# A nanobody against a putative viral transcriptional repressor

The surface covered by this nanobody consisted mainly of two helical stretches and a neighbouring loop, on a putative transcriptional repressor from a viral metagenome. Every effect on binding described here, like every structure, was predicted by computer and not measured.

The target, possibly one domain of the protein: MDLNAVKKGRRKVKVGDAPTKRQLHVLQYIWRRCEQGWPPTLAEIGTSCYPSAKEESSRQSARHCVYWLEKKGLLQRSPRIARGLKLTARGLAACQKEIT

The starting nanobody: QVQLVESGGGLVQPGGSLRLSCAASRSISGILYIGWYRQAPGKERESVASHVSGYSPRYADSVKGRFTISRDNAKNTVYLQMNSLKPEDTAVYYCTTLRTSYGWLSWGQGTQVTVSS

Modelled complex:
């Protein structure tokens, strides 16, 4: 895939990179919420996807995960809009592979 | 903002075929996601077929090889071809879309499909 990135040691995250297992789980949760009518907030992602963490820590973990999903081109964020998370085509396609 | 109207449902014998149509009130060429769901009495609504723009269609295991999603952008219509129908396929079928300007699905009213001898 990207052999030049390996030559430089630490690999940069980029658009096209696959999500980690945790990131895919979060992405699937966002999709399930869209099926039910509303994208989730970061707090809701934290509660659902990081249930063992304390509330503040879980929301921070959700924010960090969403940041990397956006960097990988799987998610977009409209920061001035309530419930402004949107799946990209790549993010949606990733979710569809795991539904069956 | 988009309105969806499903049609083509009805009563059919096992082994028969039906073609469902989903007419959209706006152009579907810019729609990110198109899906077909169904809901049988007493069951949760389930995804049957989906198409994400730029990707291959996906199908539930229970309908693979029998159902085909397609679209006609000129007619603003999405189709679900259903072959080799079984009584288990009896349900209300819904068309849904996800527009790029919203994070929510738009849903049609549904069309009843009944497979019975």
């Amino acid at each position: 895939m990207d052999l030049n990135a390996v030559k430089k040691g630490r690999r940069k995250v980029k658009v096209g990179d696959a999500p980690t297992k945790r990131q895919l789980h979060v992405l699937q949760y966002i999709w399930r919420r869209c099926e039910q009518g509303w994208p989730p907030t970061l707090a809701e992602i934290g509660t659902s996807c990081y249930p063992s963490a304390k509330e503040e820590s879980s929301r921070q973990s959700a924010r960090h995960c969403v940041y990397w999903l956006e960097k990988k081109g799987l998610l977009q964020r409209s920061p001035r809009i309530a419930r402004g998370l949107k799946l990209t085509a790549r993010g949606l396609a990733a979710c569809q592979k795991e539904i069956t | 903002q988009v309105q969806l109207v499903e049609s083509g449902g009805g009563l059919v014998q096992p082994g028969g075929s039906l073609r469902l149509s989903c007419a959209a009130s706006r152009s579907i060429s810019g729609i990110l996601y198109i899906g077909w769901y169904r809901q049988a009495p007493g069951k949760e609504r389930e995804s049957v077929a989906s198409h994400v723009s730029g990707y291959s269609p996906r199908y539930a295991d229970s309908v693979k090889g029998r159902f085909t999603i397609s679209r006609d952008n000129a007619k603003n219509t999405v189709y679900l071809q259903m072959n080799s129908l079984k009584p288990e396929d009896t349900a209300v079928y819904y068309c849904t879309t996800l527009r790029t300007s919203y994070g929510w699905l738009s849903w049609g009213q549904g069309t009843q499909v009944t497979v019975s001898s």

Numbering runs sequentially along each chain, not by an antibody scheme. One target helix offered Trp31, Cys34 and Glu35, followed by the loop with Gly37 and Pro39; the other ran from Ala89 to Lys97. The binder's CDR3 lay mostly over the first helix and the loop, CDR2 followed the second helix, and CDR1 touched both helices. The starting design was the first running best.

## Glycine 103 to aspartate

The binder's Gly103, in CDR3, only brushed the target's Cys34, Pro39 and Leu85. With aspartate there, the mutant ranked about the same, and the running best stood. Asp103 found no steady partner. Elsewhere, the binder's Ser101 gained a hydrogen bond to the target's Gln76, while packing on the target's Lys97 and Gly37 was lost, so the changes may have cancelled.

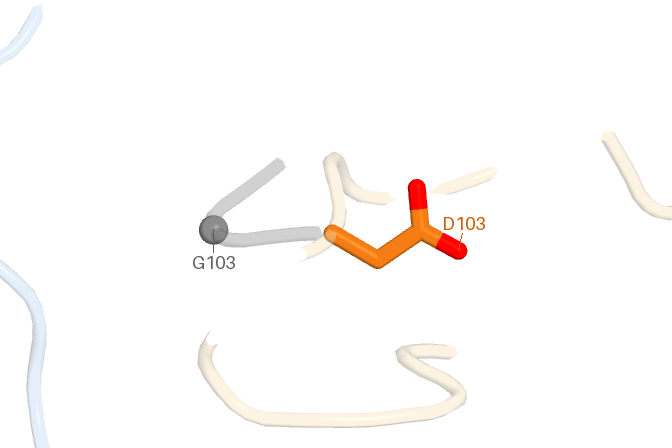
Glycine 103 to aspartate, with the old binder laid onto the new pose and the old residue gray, the new orange and target residues blue, though none is close enough to be drawn here. Dashes in these pictures mark polar contacts in a single prediction; the text follows the consensus of the predictions, so the two can differ.

## Tyrosine 33 to alanine

In CDR1, Tyr33 packed on the target's Trp31. The alanine mutant underperformed in silico and was dropped. Ala33 made no steady contact and the binder took a different pose, suggesting that the meeting of the two aromatic side chains had helped to orient it.

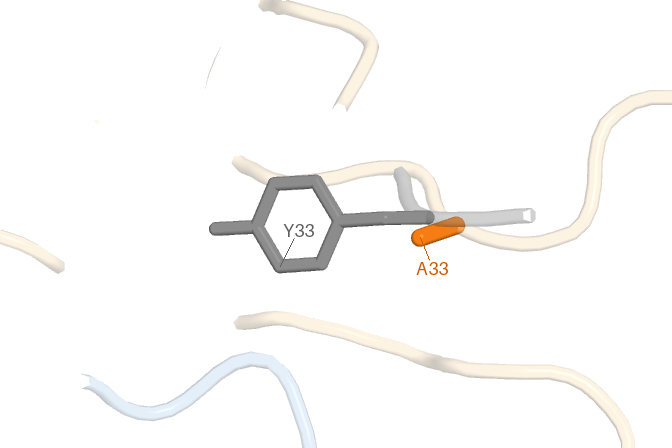
Tyrosine 33 to alanine, with the old binder laid onto the new pose and no target residue near enough to draw.

## Leucine 32 to phenylalanine

Its CDR1 neighbour, Leu32, rested against the target's Ala89 and Leu92. Phenylalanine was predicted to diminish binding sharply and was not kept. The mutant could not be placed with confidence; perhaps a rigid ring, although hydrophobic, was too bulky for this spot.

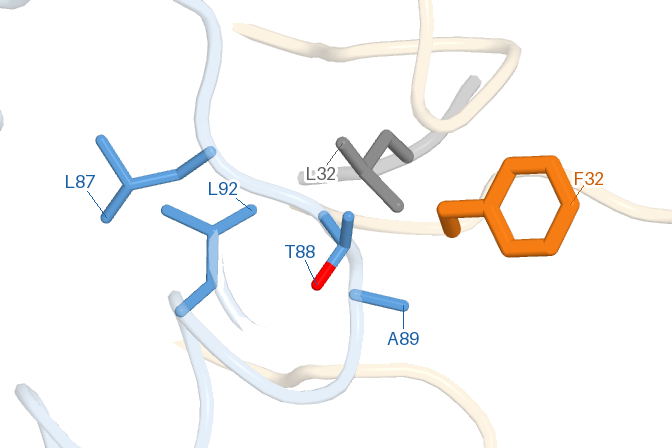
Leucine 32 to phenylalanine, beside the target's Leu87, Thr88, Ala89 and Leu92.

## Isoleucine 34 to leucine and tryptophan 104 to tyrosine

The binder's Ile34, in CDR1, had no steady target contact, while Trp104, in CDR3, lay on the target's Gly37 and Pro39. The double mutant ranked better and became the running best.

Leu34 likewise made no steady contact. Tyr104 kept both loop contacts and added the target's Cys34, which now also packed against the binder's Leu98 and formed a backbone-to-backbone hydrogen bond with the binder's Leu105. The smaller ring may have let CDR3 settle closer, but neither mutation was tested alone.

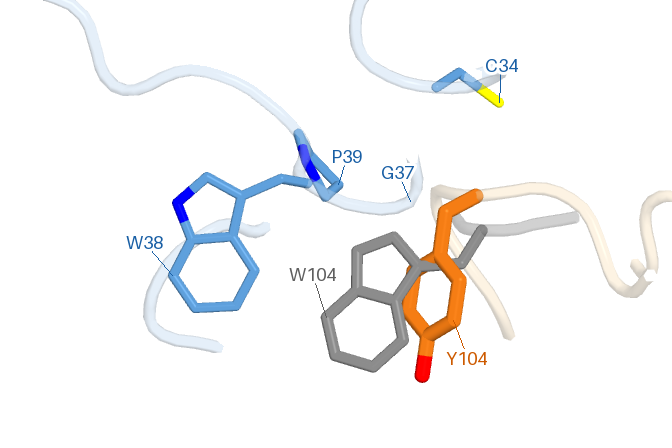
Tryptophan 104 to tyrosine, with the target's Cys34, Gly37, Trp38 and Pro39.

## Leucine 105 to valine

Besides making that backbone bond, the binder's Leu105 packed on the target's Trp31, Cys34 and Glu35. Valine ranked far worse and was discarded. No reliable pose emerged. Valine is shorter and branches next to the backbone, so it probably could not fill the same space.

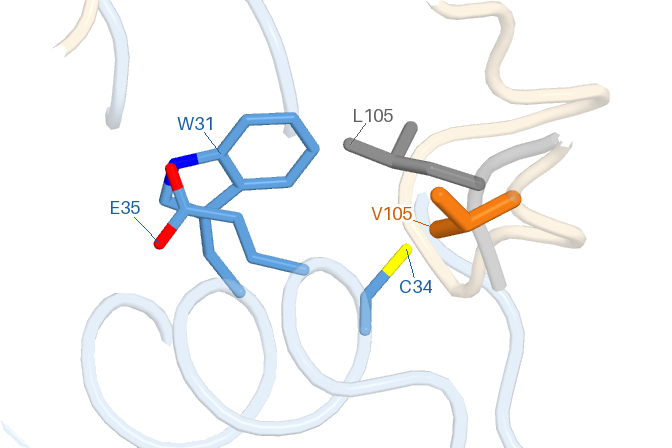
Leucine 105 to valine, laid onto the earlier pose beside the target's Trp31, Cys34 and Glu35.

## Arginine 58 to serine

Arg58, in CDR2, packed on the target's Gln96 and Lys97 and hydrogen-bonded to their backbone. Serine was predicted to diminish binding greatly, so arginine stayed. The mutant's pose was uncertain. Backbone carbonyls near the end of a helix are good partners for arginine, and serine presumably could not reach them.

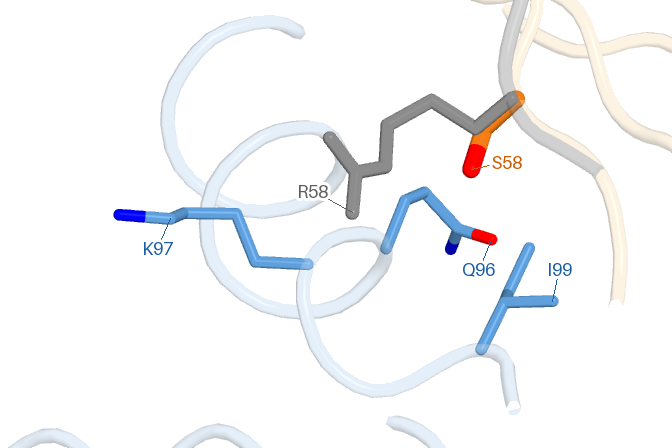
Arginine 58 to serine, laid onto the earlier pose near the target's Gln96, Lys97 and Ile99.

## Tyrosine 55 to phenylalanine and tyrosine 102 to arginine

Tyr55, in CDR2, covered the target's Ala89, Arg90 and Ala93, whereas Tyr102, in CDR3, grazed the target's Lys86. The ranking was essentially unchanged, and neither mutation was carried forward. Both new residues kept the contacts of the old, which suggested that the ring at position 55 mattered more than its hydroxyl.

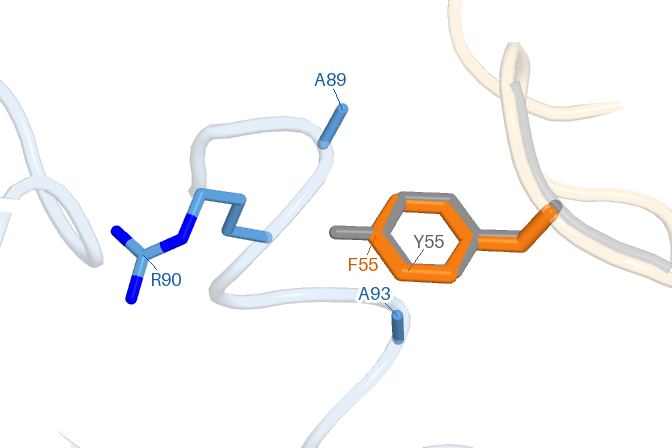
Tyrosine 55 to phenylalanine, against the target's Ala89, Arg90 and Ala93.

## Threonine 100 to serine

Thr100, in CDR3, made only glancing contact with the target's Lys86. Removing its methyl group was predicted to boost binding, and this mutant became the running best. Ser100 touched Lys86 just as lightly, so the contacts did not explain the gain.

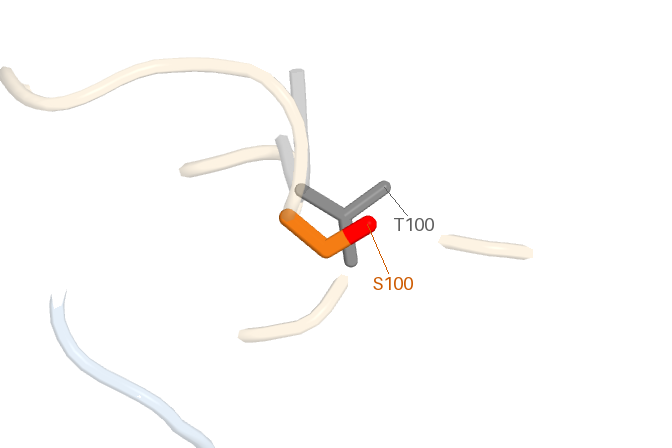
Threonine 100 to serine, with no target residue within drawing distance.

## Leucine 32 to glutamine

The binder's Leu32 now packed on the target's Thr88 as well as Ala89 and Leu92. Glutamine underperformed badly in silico and was set aside. It retained Ala89 and Leu92 but lost Thr88, while the backbone of the binder's Ser100 gained a hydrogen bond to the target's Lys86. That bond apparently could not compensate for putting a polar amide on a hydrophobic patch.

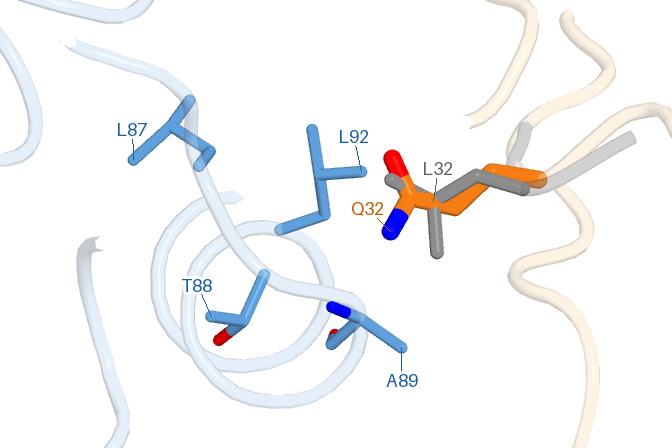
Leucine 32 to glutamine, beside the target's Leu87, Thr88, Ala89 and Leu92.

## Serine 50 to glutamine

Ser50, in CDR2, had hydrogen-bonded to the target's Gln96 at the start but by now hardly met it. The glutamine mutant ranked far worse and was dropped. It had no convincing pose, possibly because the longer side chain crowded the interface.

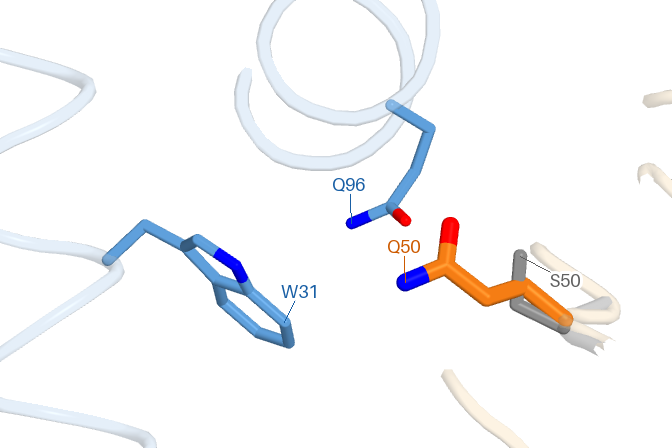
Serine 50 to glutamine, laid onto the earlier pose near the target's Trp31 and Gln96.

## Tyrosine 104 to valine

The binder's Tyr104 lay across the target's Cys34, Gly37 and Pro39. With valine, predicted binding fell steeply, and tyrosine was retained. The complex could not be modelled confidently. Glycine and proline offer a good bed for a flat ring, which a small branched side chain probably could not cover.

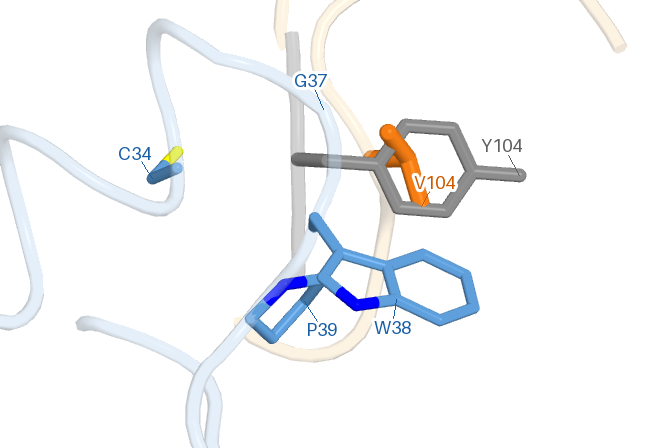
Tyrosine 104 to valine, laid onto the earlier pose by the target's Cys34, Gly37, Trp38 and Pro39.

## Tyrosine 104 to lysine

The same tyrosine, on the same target residues, was next replaced by lysine. This mutant ranked far below the running best and was not kept. Again there was no dependable pose. Length without a ring seemed insufficient, and the charge may have suited this nonpolar patch poorly.

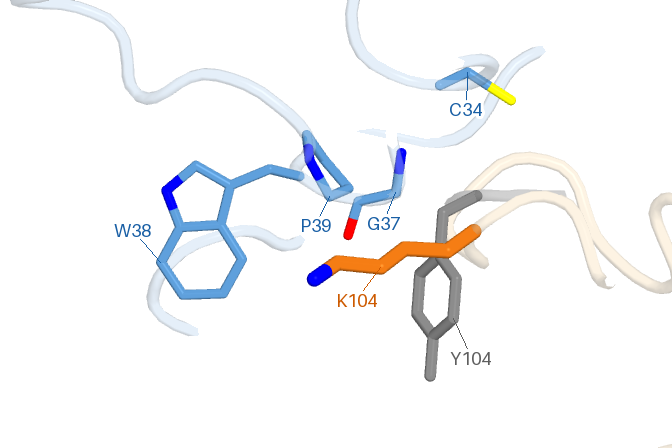
Tyrosine 104 to lysine, laid onto the earlier pose by the target's Cys34, Gly37, Trp38 and Pro39.

## Serine 50 to tyrosine and arginine 58 to phenylalanine

In CDR2, Ser50 skimmed the target's Gln96, while Arg58 bonded to that residue's backbone and packed on both it and Lys97. Together the mutations were predicted to diminish binding severely, and both were discarded. No pose could be trusted. Crowding at position 50 or the loss of arginine's hydrogen bonding could each have been responsible.

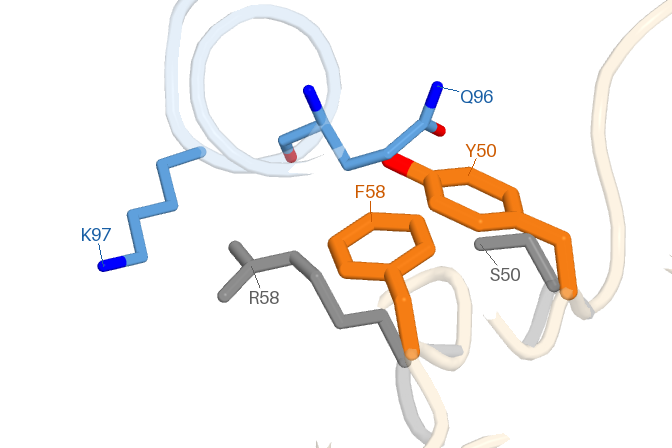
Serine 50 to tyrosine and arginine 58 to phenylalanine, laid onto the earlier pose near the target's Gln96 and Lys97.

## Serine 50 to proline and serine 101 to arginine

The binder's Ser50 and, in CDR3, Ser101 only lightly touched the target's Gln96 and Lys86, respectively. This mutant underperformed by a wide margin in silico, leaving the running best in place. Its placement was unresolved. Proline may have distorted the binder's backbone, or arginine may not have fitted; the pair could not separate these causes.

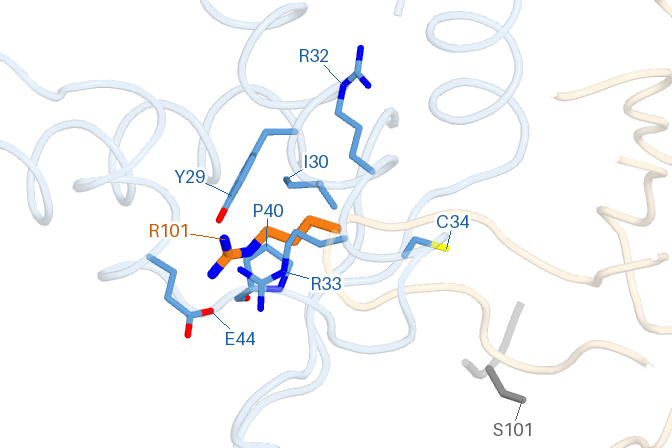
Serine 101 to arginine, laid onto the earlier pose among target residues including Tyr29, Ile30, Arg33, Cys34 and Glu44.

## Tyrosine 55 to arginine

The binder's Tyr55 was resting on the target's Ala89 and Ala93. Arginine ranked far worse and went no further. The mutant lacked a credible pose. Those alanines probably favored the flat hydrophobic face shared by tyrosine and phenylalanine, and the target's nearby Arg90 and Lys97 may have repelled another positive charge.

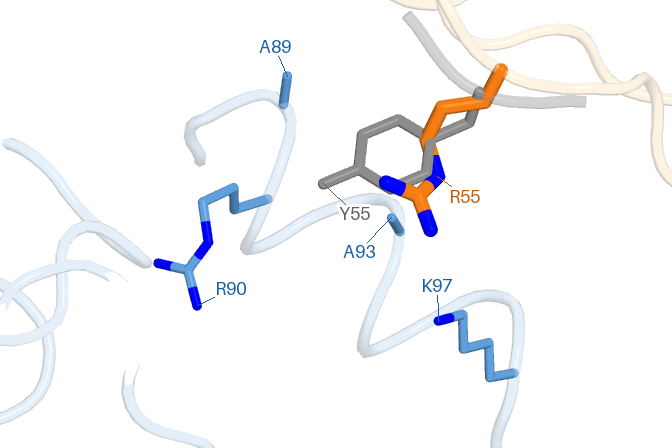
Tyrosine 55 to arginine, laid onto the earlier pose by the target's Ala89, Arg90, Ala93 and Lys97.

## Leucine 32 to methionine and serine 100 to arginine

The binder's Leu32 sat on the target's Thr88, Ala89 and Leu92, and its Ser100 brushed the target's Lys86. The pair was predicted to diminish binding strongly and was rejected.

Met32 kept Thr88 and Ala89, while Arg100 only grazed Lys86 and Ala89. The target's Leu92 lost its packing with binder positions 32 and 98, though it gained the binder's Tyr33. That disruption was a plausible cause, but it could not be assigned to either mutation alone.

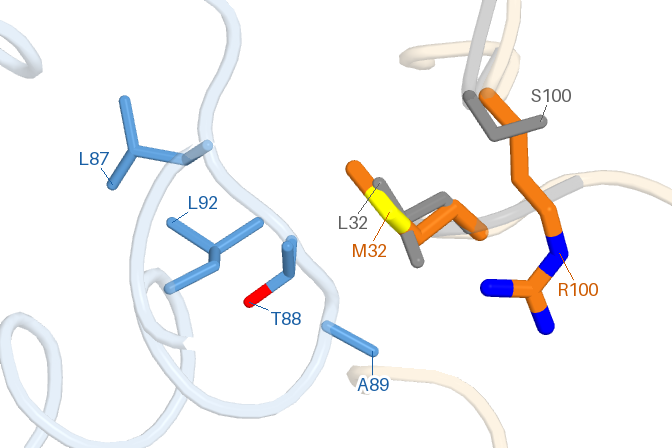
Leucine 32 to methionine and serine 100 to arginine, with the target's Leu87, Thr88, Ala89 and Leu92.

## Serine 53 to arginine and tyrosine 102 to glutamine

Ser53, in CDR2, scarcely reached the target's Ala89, and Tyr102, in CDR3, scarcely reached the target's Lys86. The mutant outperformed the running best in silico and replaced it. Both new residues stayed equally peripheral, but the binder's Arg58 regained a hydrogen bond to the backbone of the target's Lys97. Any benefit was probably indirect, and neither mutation could be credited separately.

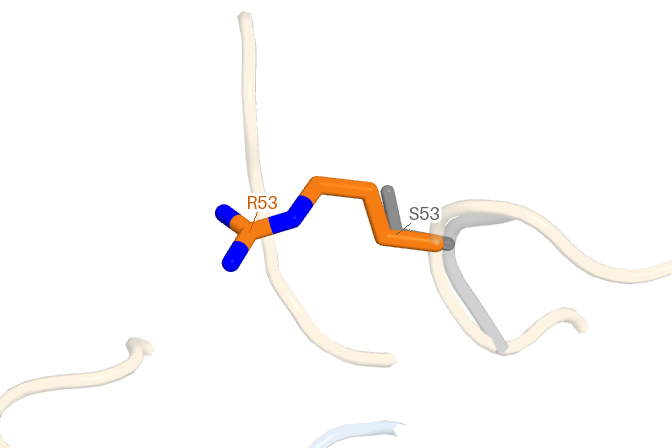
Serine 53 to arginine, with no target residue close enough to appear.

## What this target wants from a binder

That mutant was the overall best, ranking far better than the start, with a confidently predicted interface. It carried Leu34, Arg53, Ser100, Gln102 and Tyr104.

Its sequence: QVQLVESGGGLVQPGGSLRLSCAASRSISGILYLGWYRQAPGKERESVASHVRGYSPRYADSVKGRFTISRDNAKNTVYLQMNSLKPEDTAVYYCTTLRSSQGYLSWGQGTQVTVSS

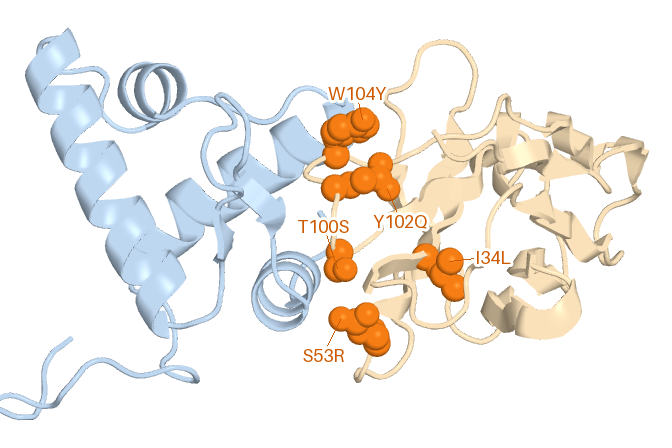
The whole final complex, with the target pale blue, the binder pale orange and the side chains that differ from the start as orange spheres.

Around the first helix, the predictions favored an aromatic ring at binder position 104 over the target's Cys34, Gly37 and Pro39, leucine at 105 against the target's Trp31, Cys34 and Glu35, and tyrosine at 33 beside Trp31. The binder's framework residues Tyr37 and Trp107 hydrogen-bonded to the target's Glu35, the latter through its backbone, though neither was varied.

Along the second helix, they favored leucine at binder position 32 on the target's Ala89 and Leu92, an aromatic ring at 55 over the target's Ala89 and Ala93, and arginine at 58 reaching the backbone of the target's Gln96 and Lys97. The binder's Val52 and Leu98, also untested, added packing on Leu92.

The predictions disfavored shortening these anchors, putting polar or charged groups on the hydrophobic patches, and replacing the binder's Leu32 or small Ser50. They left more freedom at the rim, at binder positions 53, 102 and 103, and favored serine over threonine at 100.